The target was the bacterial large ribosomal subunit protein uL24.

Target sequence: MRRIRKGDAVAVISGAHKGATGKVLEVLVAKNRVRIEGVATVKRHLKPGRDQKVPQGGIIEKFGTIHMSNVLPIDPSTNKPTRVGFKTLEDGRKVRIAKRSGETLAE

Starting antibody Fv, with heavy (HC) and light (LC) chains each numbered sequentially: VH: QITLKESGPTLVKPTQTLTLTCTFSGFSLSNEVMGISWIRQPPGKALEWLALILFSDNKKNNPSLKSRLTVTKDTSKNQVVLTMTNMDPVDTATYYCARIDPVYGLDYWGQGTLVTVSS VL: DIQMTQSPSSLSTSVGDRVTITCRASQGIENYLAWYQQKPGKAPKLLIYEASSLQSGVASRFSGSGSGTDFTFTISSLQPEDVATYFCQQGIKGLYTFGQGTKLEIK

Here is the predicted structure of the unmutated complex.
């Protein structure tokens, strides 16, 4: 069960982007990295016809990736970054919890 | 540019209900991981935290003020409203709203509004 | 309910002096401690977050240390513009408590 999931509100707690916050757009499992909206933004110059999604080309913004070890989810009850625990419910489902508050993190 | 501004009555009679509005710009409670906190300061005295509301709609009130406080938000208007019931002269203070950042805490504050409670 | 006790309540010293203000929590608050500067007629300004991290745009003569229950705020060399009241604030569990403040003056 993963600590960080797409859609999570997260904070960058170490590295070059420490202090940044945002929602997780993508989890790159094989690389142990995540893409966070508005974090590690880079600009790319696309030539016309190079990318079918942007056929006219131009300058686009792209969010870089952050290693998962530099990222914590935000506890929605305290609005603070939290370590994640896991709890097995009586029906056998496993859920993520914020370790400090015991609150369940959204799935 | 992040700004916050408190608005509401500056004079309130004892037992009346105070309603203050925090209007903010430069961030959003619908799209960003932020919150708004209300803090007051009686003239020449310490800061006292009142209440908060987060982007998630989680709310917390200062336990010493119990149910006197209600906080709500209107994310489409970039507004947060504090309601405080049963005002008393000891509640005379400057009332601030401040942004809650998950990493930095209360990083941006409004200029404050003085509310005087007297008959 | 967590009480924050600052010491001293007021301090008068000379430009260039080292200033030390302490803050004690009635319970452990880990590093969930911030320091604020408030000049007369103005709103508080955040200086230090997470007990020891300097906020962007804040002069390096300001620093903080401590964890648990005992915290220290230091101005390494007092400047005329540092005349203000200083507050500590705990934020553990998403509830906030401020210290009573320390009024700093220049002789």
């Amino acid at each position: 069960m993963r600590r960080i999931r797409k859609g999570d509100a997260v904070a960058v707690i170490s590295g070059a982007h420490k202090g940044a916050t945002g929602k997780v757009l993508e989890v790159l499992v094989a690389k142990n990295r995540v893409r966070i909206e508005g974090v590690a933004t880079v600009k790319r110059h696309l030539k016309p016809g190079r990318d079918q999604k942007v056929p006219q080309g131009g300058i686009i913004e792209k969010f870089g990736t952050i290693h998962m070890s530099n990222v914590l989810p935000i506890d929605p009850s305290t609005n603070k970054p939290t370590r994640v625990g896991f709890k097995t419910l009586e029906d056998g489902r496993k859920v993520r919890i914020a370790k400090r508050s015991g609150e369940t993190l959204a799935e | 540019q992040i700004t916050l501004k408190e608005s509401g009555p500056t004079l309130v009679k004892p037992t009346q209900t105070l309603t203050l509005t925090c209007t903010f710009s430069g961030f959003s409670l619908s799209n960003e991981v932020m919150g708004i906190s209300w803090i007051r300061q009686p003239p020449g005295k310490a800061l006292e935290w009142l209440a908060l509301i987060l982007f998630s709609d989680n709310k917390k009130n200062n336990p010493s003020l119990k149910s006197r406080l209600t906080v709500t938000k209107d994310t489409s208007k970039n507004q947060v409203v504090l309601t405080m019931t049963n005002m008393d002269p000891v509640d005379t203070a400057t009332y601030y709203c401040a942004r809650i950042d998950p990493v930095y805490g209360l990083d941006y504050w409004g200029q404050g509004t003085l509310v005087t409670v007297s008959s | 309910d967590i009480q924050m006790t600052q010491s001293p309540s007021s301090l008068s010293t000379s430009v260039g002096d080292r200033v030390t203000i302490t803050c004690r929590a009635s319970q452990g608050i880990e590093n969930y401690l911030a320091w604020y500067q408030q000049k007369p007629g103005k709103a508080p300004k955040l200086l230090i977050y997470e007990a020891s991290s300097l906020q962007s745009g804040v002069a390096s003569r300001f620093s903080g240390s401590g964890s648990g229950t005992d915290f220290t705020f230091t101005i390494s060399s007092l400047q005329p513009e540092d005349v203000a009241t200083y507050f500590c604030q705990q934020g553990i569990k998403g509830l906030y408590t401020f210290g009573q403040g320390t009024k700093l003056e220049i002789k």

All structures and effects on binding came from computational prediction, and none was measured.

## Candidate 1: HC Ser56Asn/Asn58Ser

Adding HC Ser56Asn/Asn58Ser to the binder was predicted to make binding weaker. In the starting CDR-H2 loop, Ser56 hydrogen-bonded to the backbone of target Pro76, and Asn58 rested against target Ser77. The variant could not be placed reliably on the target, so its contacts offered no explanation and neither change could be blamed alone. The starting design remained the incumbent.

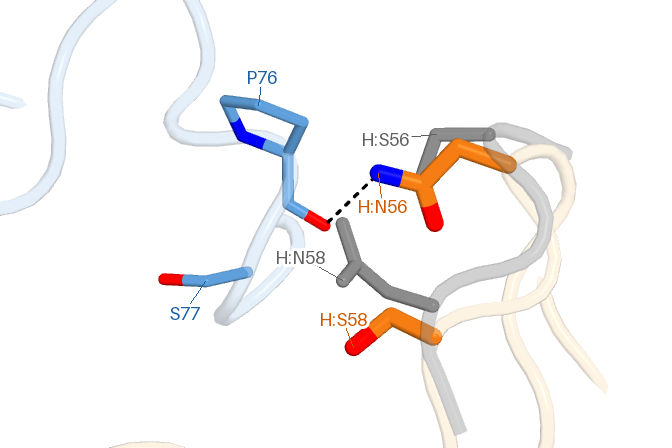
HC Ser56Asn/Asn58Ser near target Pro76 and Ser77, with old side chains in gray, new ones in orange and target residues in blue. Dashes in these pictures mark polar contacts in a single prediction; a bond that most other predictions lack is treated as absent in the text.

## Candidate 2: HC Asp101His

HC Asp101His was computed to be strongly favorable for binding. The aspartate, in CDR-H3, had only grazed target Asn79. Histidine lay against target Gly19 and hydrogen-bonded to its backbone, while nearby HC Tyr104 gained a hydrogen bond to the backbone of target Lys18. Glycine leaves the main chain accessible, which probably suited a flat ring able to both pack and hydrogen-bond. This candidate became the incumbent.

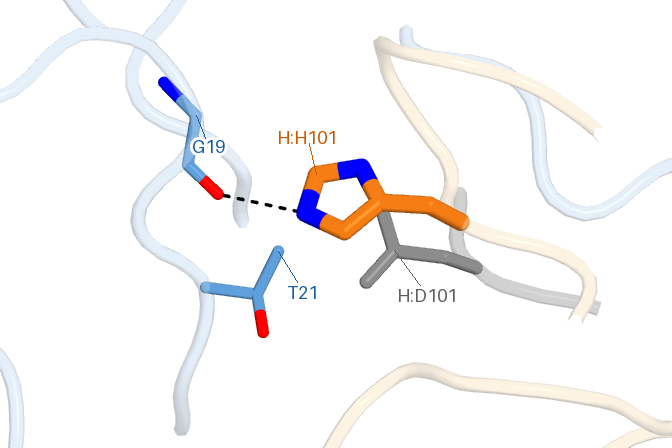
HC Asp101His beside target Gly19 and Thr21.

## Candidate 3: LC Glu30Asp

Incorporating LC Glu30Asp was not expected to alter affinity appreciably. The shorter acid kept this CDR-L1 position's salt bridge to target Arg100 and also packed against it. Elsewhere, the backbone of HC Val33 gained a hydrogen bond to target Thr21, and HC Val103 lost contact with target Gly19. Either acid apparently reached the flexible arginine well enough, and Glu30 was retained.

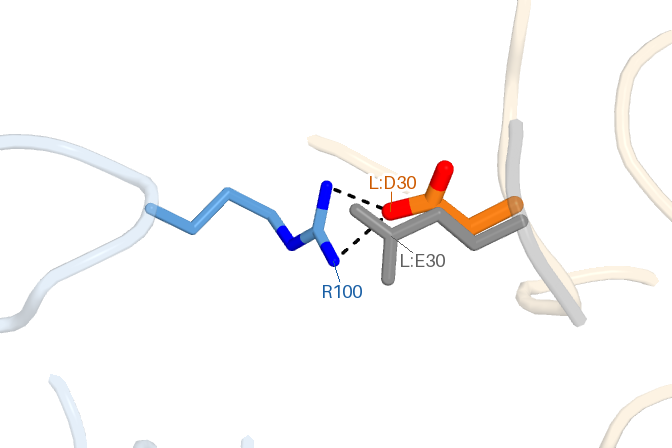
LC Glu30Asp beside target Arg100.

## Candidate 4: HC Asn58Arg/LC Tyr32Ala

The binder bearing HC Asn58Arg/LC Tyr32Ala was predicted to engage the target more tightly than the incumbent did. HC Asn58 had only brushed target Pro76 and Ser77 in the incumbent, whereas arginine packed against Ser77 and formed a salt bridge with target Glu103. In CDR-L1, Tyr32 had leaned on target Lys80 and Arg100 and hydrogen-bonded to the latter; alanine kept just a faint contact with Lys80. The new salt bridge plausibly outweighed that loss, although the changes were not separated here. Both were carried forward.

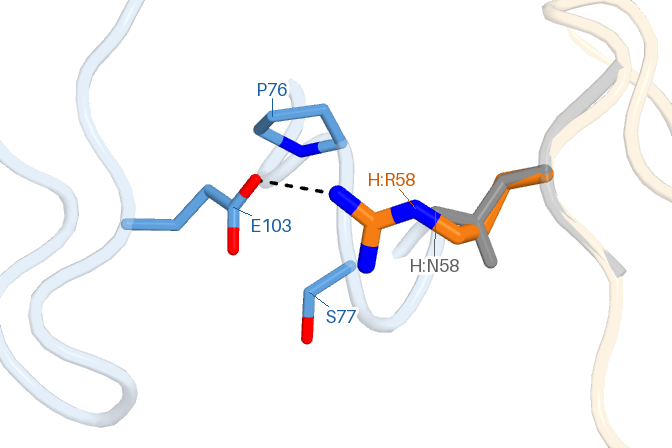
HC Asn58Arg with target Pro76, Ser77 and Glu103.

## Candidate 5: HC Arg58Asn/LC Lys93Gly

The modelled interface after HC Arg58Asn/LC Lys93Gly was less stable. Asparagine still lay against target Ser77, but the salt bridge to target Glu103 was gone. In CDR-L3, Lys93 had scarcely reached target Thr78, and glycine made similarly marginal contact with target Thr78 and Arg100. The missing bridge was the likelier cause, though glycine may also have loosened its loop. Neither change was kept.

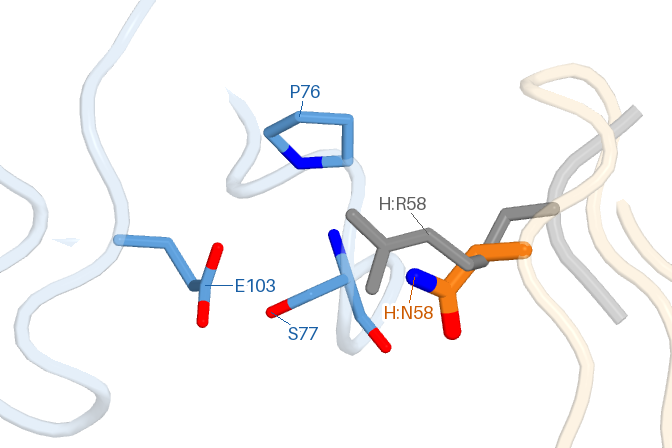
HC Arg58Asn with target Pro76, Ser77 and Glu103.

## Candidate 6: HC Arg58Ile

Once HC Arg58Ile was introduced, the predicted interaction with the target weakened. Isoleucine packed against target Pro76, replacing arginine's contact with target Ser77 and its salt bridge to Glu103. This single change suggested that a hydrophobic contact on the proline was worth less than the charge pair. Arg58 stayed.

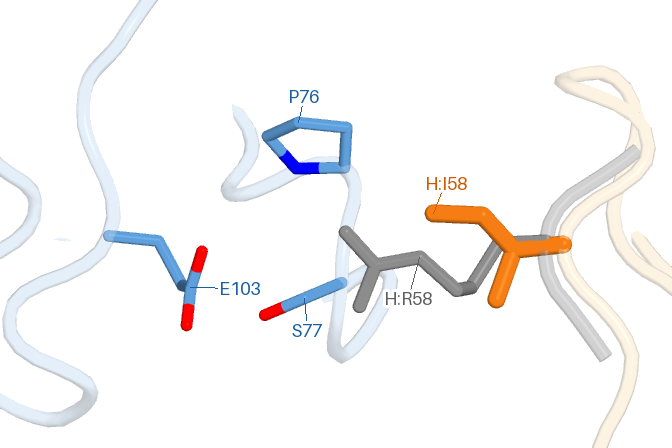
HC Arg58Ile near target Pro76, Ser77 and Glu103.

## Candidate 7: HC Val33Leu

Adding HC Val33Leu made essentially no difference to predicted binding. Valine, in CDR-H1, sat on a strand surface formed by target Ala9, Thr21, Gly22 and Ile74. Leucine covered the same patch and made a backbone hydrogen bond to target Asn79, while the backbone of HC Glu32 bonded to target Thr21. The patch seemed to accept either aliphatic side chain, and the added bonds brought no evident benefit. The incumbent kept Val33.

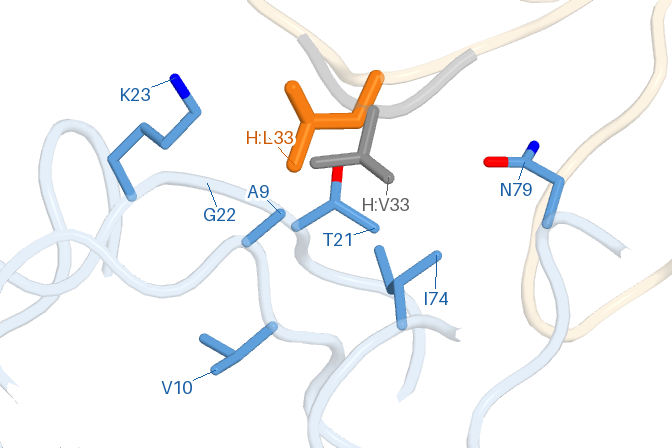
HC Val33Leu among target Ala9, Thr21, Gly22, Ile74 and Asn79.

## Candidate 8: LC Lys93Tyr

LC Lys93Tyr had no clear effect on computed binding. Where lysine had only skimmed target Thr78, tyrosine lay against target Arg100, and HC Lys60 gained a hydrogen bond to target Ser77. Aromatic rings often pair well with arginine, but here the new contacts did not translate into an advantage. The change was not adopted.

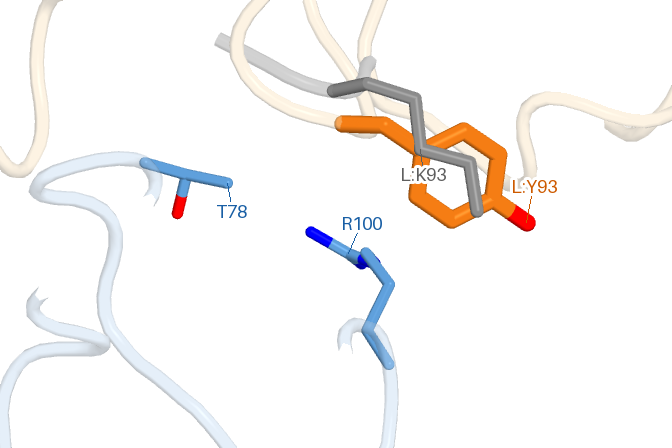
LC Lys93Tyr near target Thr78 and Arg100.

## Candidate 9: LC Ala32Asp

Incorporating LC Ala32Asp was predicted to boost affinity. Alanine had hardly reached target Lys80, whereas aspartate packed against it and formed a salt bridge. The gain came even though LC Glu30 lost its bridge to target Arg100 and HC Arg58 stopped packing against target Ser77. A short acid facing the lysine probably supplied charge complementarity that a methyl group could not. This candidate became the incumbent.

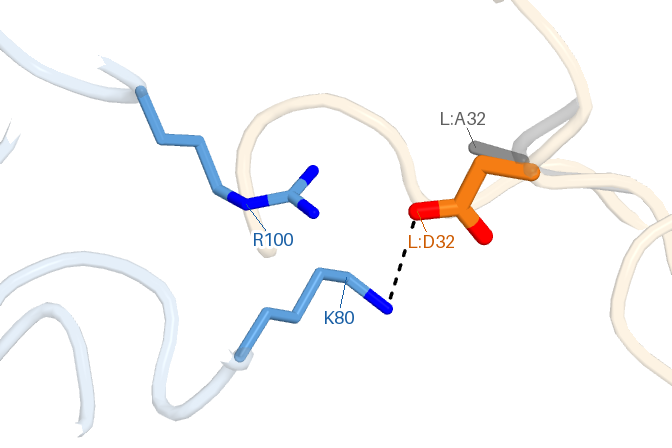
LC Ala32Asp beside target Lys80 and Arg100.

## Candidate 10: HC Arg58Lys

The binder bearing HC Arg58Lys was expected to hold the target less tightly than the incumbent did. Lysine preserved the positive charge but made no salt bridge to target Glu103, and only grazed target Pro76 and Ser77. Charge alone therefore seemed insufficient, and the bridge probably depended on arginine's longer reach and broad guanidinium group. Arg58 was retained.

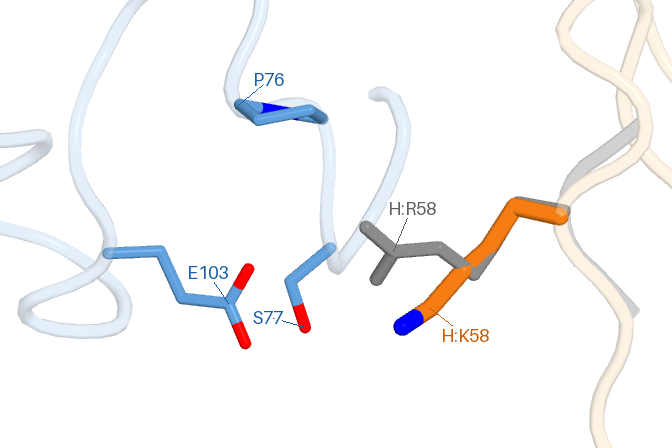
HC Arg58Lys with target Pro76, Ser77 and Glu103.

## Candidate 11: HC Arg58Ser

After HC Arg58Ser, the interface was computed to be less stable. Serine exchanged the bridge to target Glu103 for a hydrogen bond to the backbone of target Ser77, a bond that HC Lys60 lost. HC Val33 also lost contact with target Gly22. In return, HC Leu54 met target Thr78, HC Ser56 bonded to the backbone of target Pro76, and LC Glu30 regained its bridge to target Arg100. These gains apparently did not make up for the arginine, and the incumbent stood.

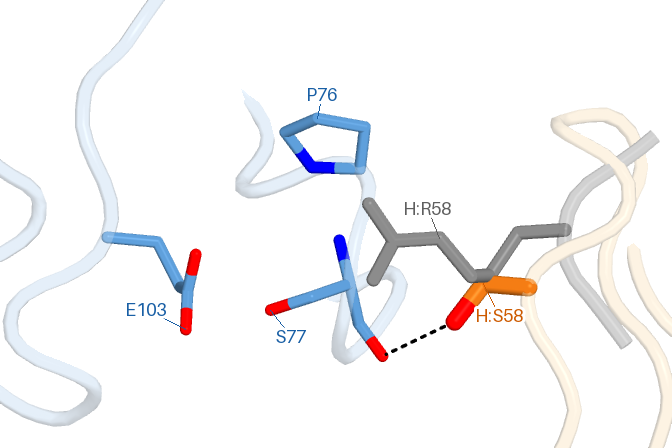
HC Arg58Ser near target Pro76, Ser77 and Glu103.

## Candidate 12: HC Pro102Thr

Once HC Pro102Thr was in place, the modelled interaction weakened. Proline, in CDR-H3, had rested on target Thr21 and Ile74; threonine kept Thr21 but traded Ile74 for Asn79. HC Val33 also lost its packing against target Ala9, Thr21 and Gly22. LC Glu50 gained a salt bridge to target Lys18, and LC Ile92 and Lys93 gained hydrogen bonds to target Arg100, without compensating. The rigid proline ring may have helped seat the heavy chain on the strands, and it was kept.

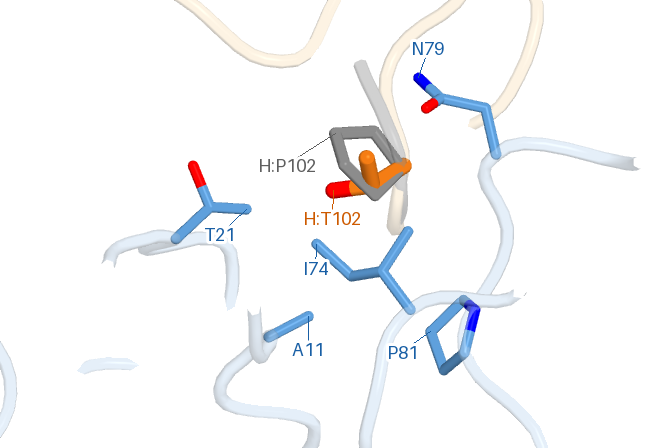
HC Pro102Thr among target Thr21, Ile74 and Asn79.

## Candidate 13: HC Ser56Asn/LC Ile92Tyr

Adding HC Ser56Asn/LC Ile92Tyr left predicted binding about the same. HC Ser56 had no persistent contact in the incumbent, while asparagine hydrogen-bonded to the backbone of target Pro76. In CDR-L3, tyrosine packed against target Arg100, where isoleucine had only brushed that residue and Thr78. HC Arg58 also met target Pro76, HC Pro102 met target Asn79, and LC Glu30 bridged to Arg100 again. The contacts did not explain the lack of benefit, and neither change was carried forward.

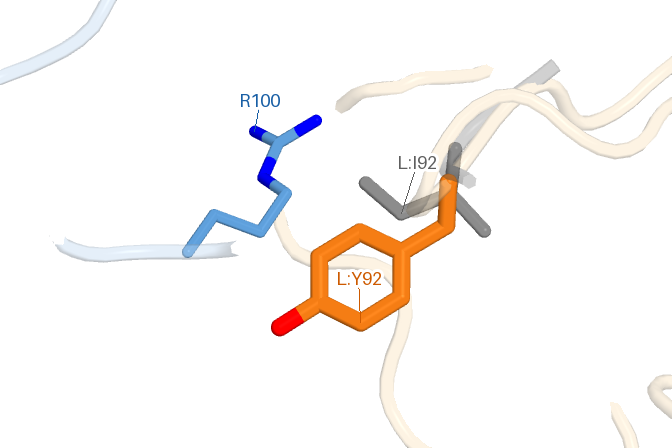
LC Ile92Tyr beside target Arg100.

## Candidate 14: HC Pro102Gln

HC Pro102Gln was predicted to be strongly unfavorable. Glutamine kept contact with target Ile74 and both packed against and hydrogen-bonded to target Asn79, but it gave up target Thr21. HC Arg58 gained packing against target Pro76 and a hydrogen bond to its backbone. The contacts alone did not account for so large a drop; a long, flexible, polar side chain was perhaps a poor substitute for a compact ring that restrained the loop. Pro102 stayed.

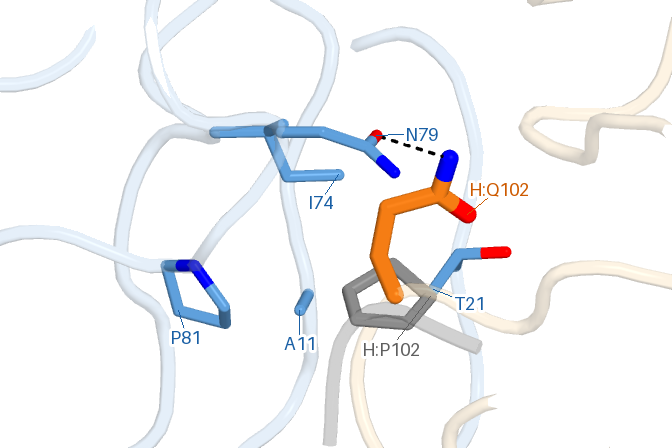
HC Pro102Gln among target Thr21, Ile74 and Asn79.

## Candidate 15: HC Val33Phe/His101Asp

Incorporating HC Val33Phe/His101Asp was expected to reduce affinity sharply. Phenylalanine covered the same strand patch as valine, extended to target Lys23 and made a backbone hydrogen bond to target Asn79. Aspartate lost histidine's packing and hydrogen bond at target Gly19 and found no lasting partner. Given candidate 2, losing the histidine was probably the main cost, but the effect of phenylalanine alone remained unknown. Both changes were dropped.

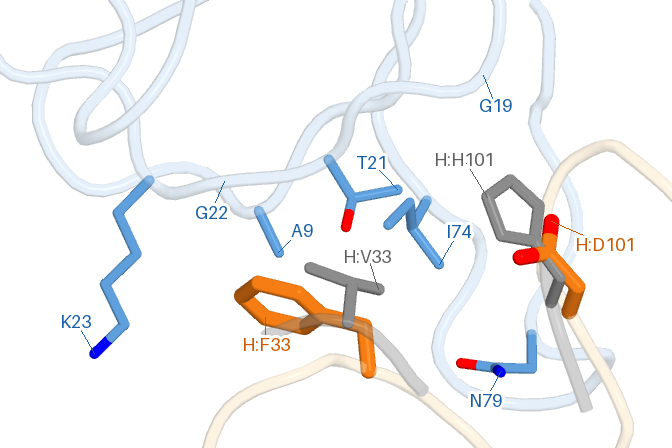
HC Val33Phe/His101Asp with target Ala9, Gly19, Thr21, Gly22, Lys23, Ile74 and Asn79.

## Candidate 16: HC Pro102Ser

The binder bearing HC Pro102Ser was modelled as engaging the target less tightly than the incumbent did. Serine still touched target Ile74, but both this position and HC Val33 lost their packing against target Thr21. As with threonine, LC Glu50 bridged to target Lys18 and the backbone of LC Ile92 bonded to target Arg100. Since even a small replacement fared worse, proline's shape and rigidity seemed to matter beyond its size. The change was not kept.

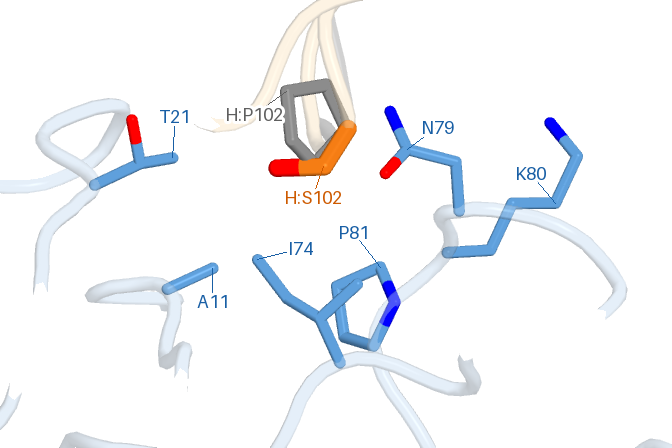
HC Pro102Ser among target Thr21, Ile74 and Asn79.

## Final design and target preferences

The best design overall was candidate 9, which differed from the start by HC Asn58Arg/Asp101His and LC Tyr32Asp. It was predicted to bind far better than the start, with a confidently modelled interface.

Final sequence: VH: QITLKESGPTLVKPTQTLTLTCTFSGFSLSNEVMGISWIRQPPGKALEWLALILFSDRKKNNPSLKSRLTVTKDTSKNQVVLTMTNMDPVDTATYYCARIHPVYGLDYWGQGTLVTVSS VL: DIQMTQSPSSLSTSVGDRVTITCRASQGIENDLAWYQQKPGKAPKLLIYEASSLQSGVASRFSGSGSGTDFTFTISSLQPEDVATYFCQQGIKGLYTFGQGTKLEIK

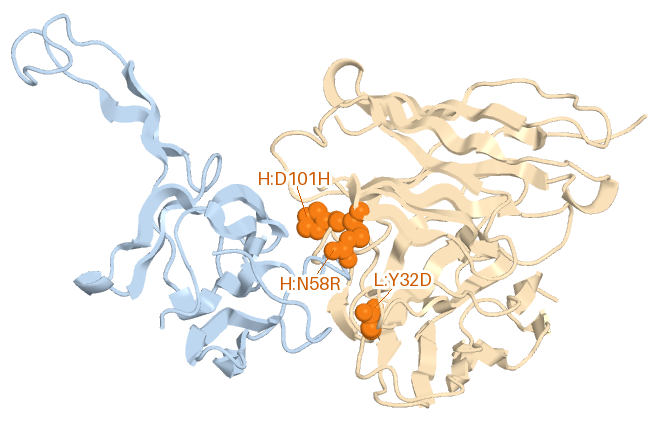
The whole final complex, with the target in pale blue, the binder in pale orange and the side chains that differ from the start as orange spheres.

The predictions favored a heavy chain seated on the target's strands and the adjoining Lys18–Gly19 loop. Histidine at HC 101, packing against target Gly19 and bonding to its backbone, gave the largest gain. HC Val103 and Tyr104 and LC Tyr49 contacted the same loop. The strand surface around target Thr21 and Ile74 was well served by proline at HC 102 and an aliphatic residue, valine or leucine, at HC 33.

Around that core, the predictions favored specific charge pairs: arginine at HC 58 for target Glu103, and aspartate over alanine at LC 32 for target Lys80. HC Leu54 and Lys60 added contacts with target Asn79 and Ser77, respectively. The area around target Arg100 was more permissive, accepting either acid at LC 30 and showing no clear reward for candidates with tyrosine at LC 92 or 93.

The choices to avoid, by these predictions, were aspartate at HC 101, polar replacements for HC Pro102, and substitutes for HC Arg58, even lysine. Extra contacts elsewhere did not make up for losing the proline or the arginine.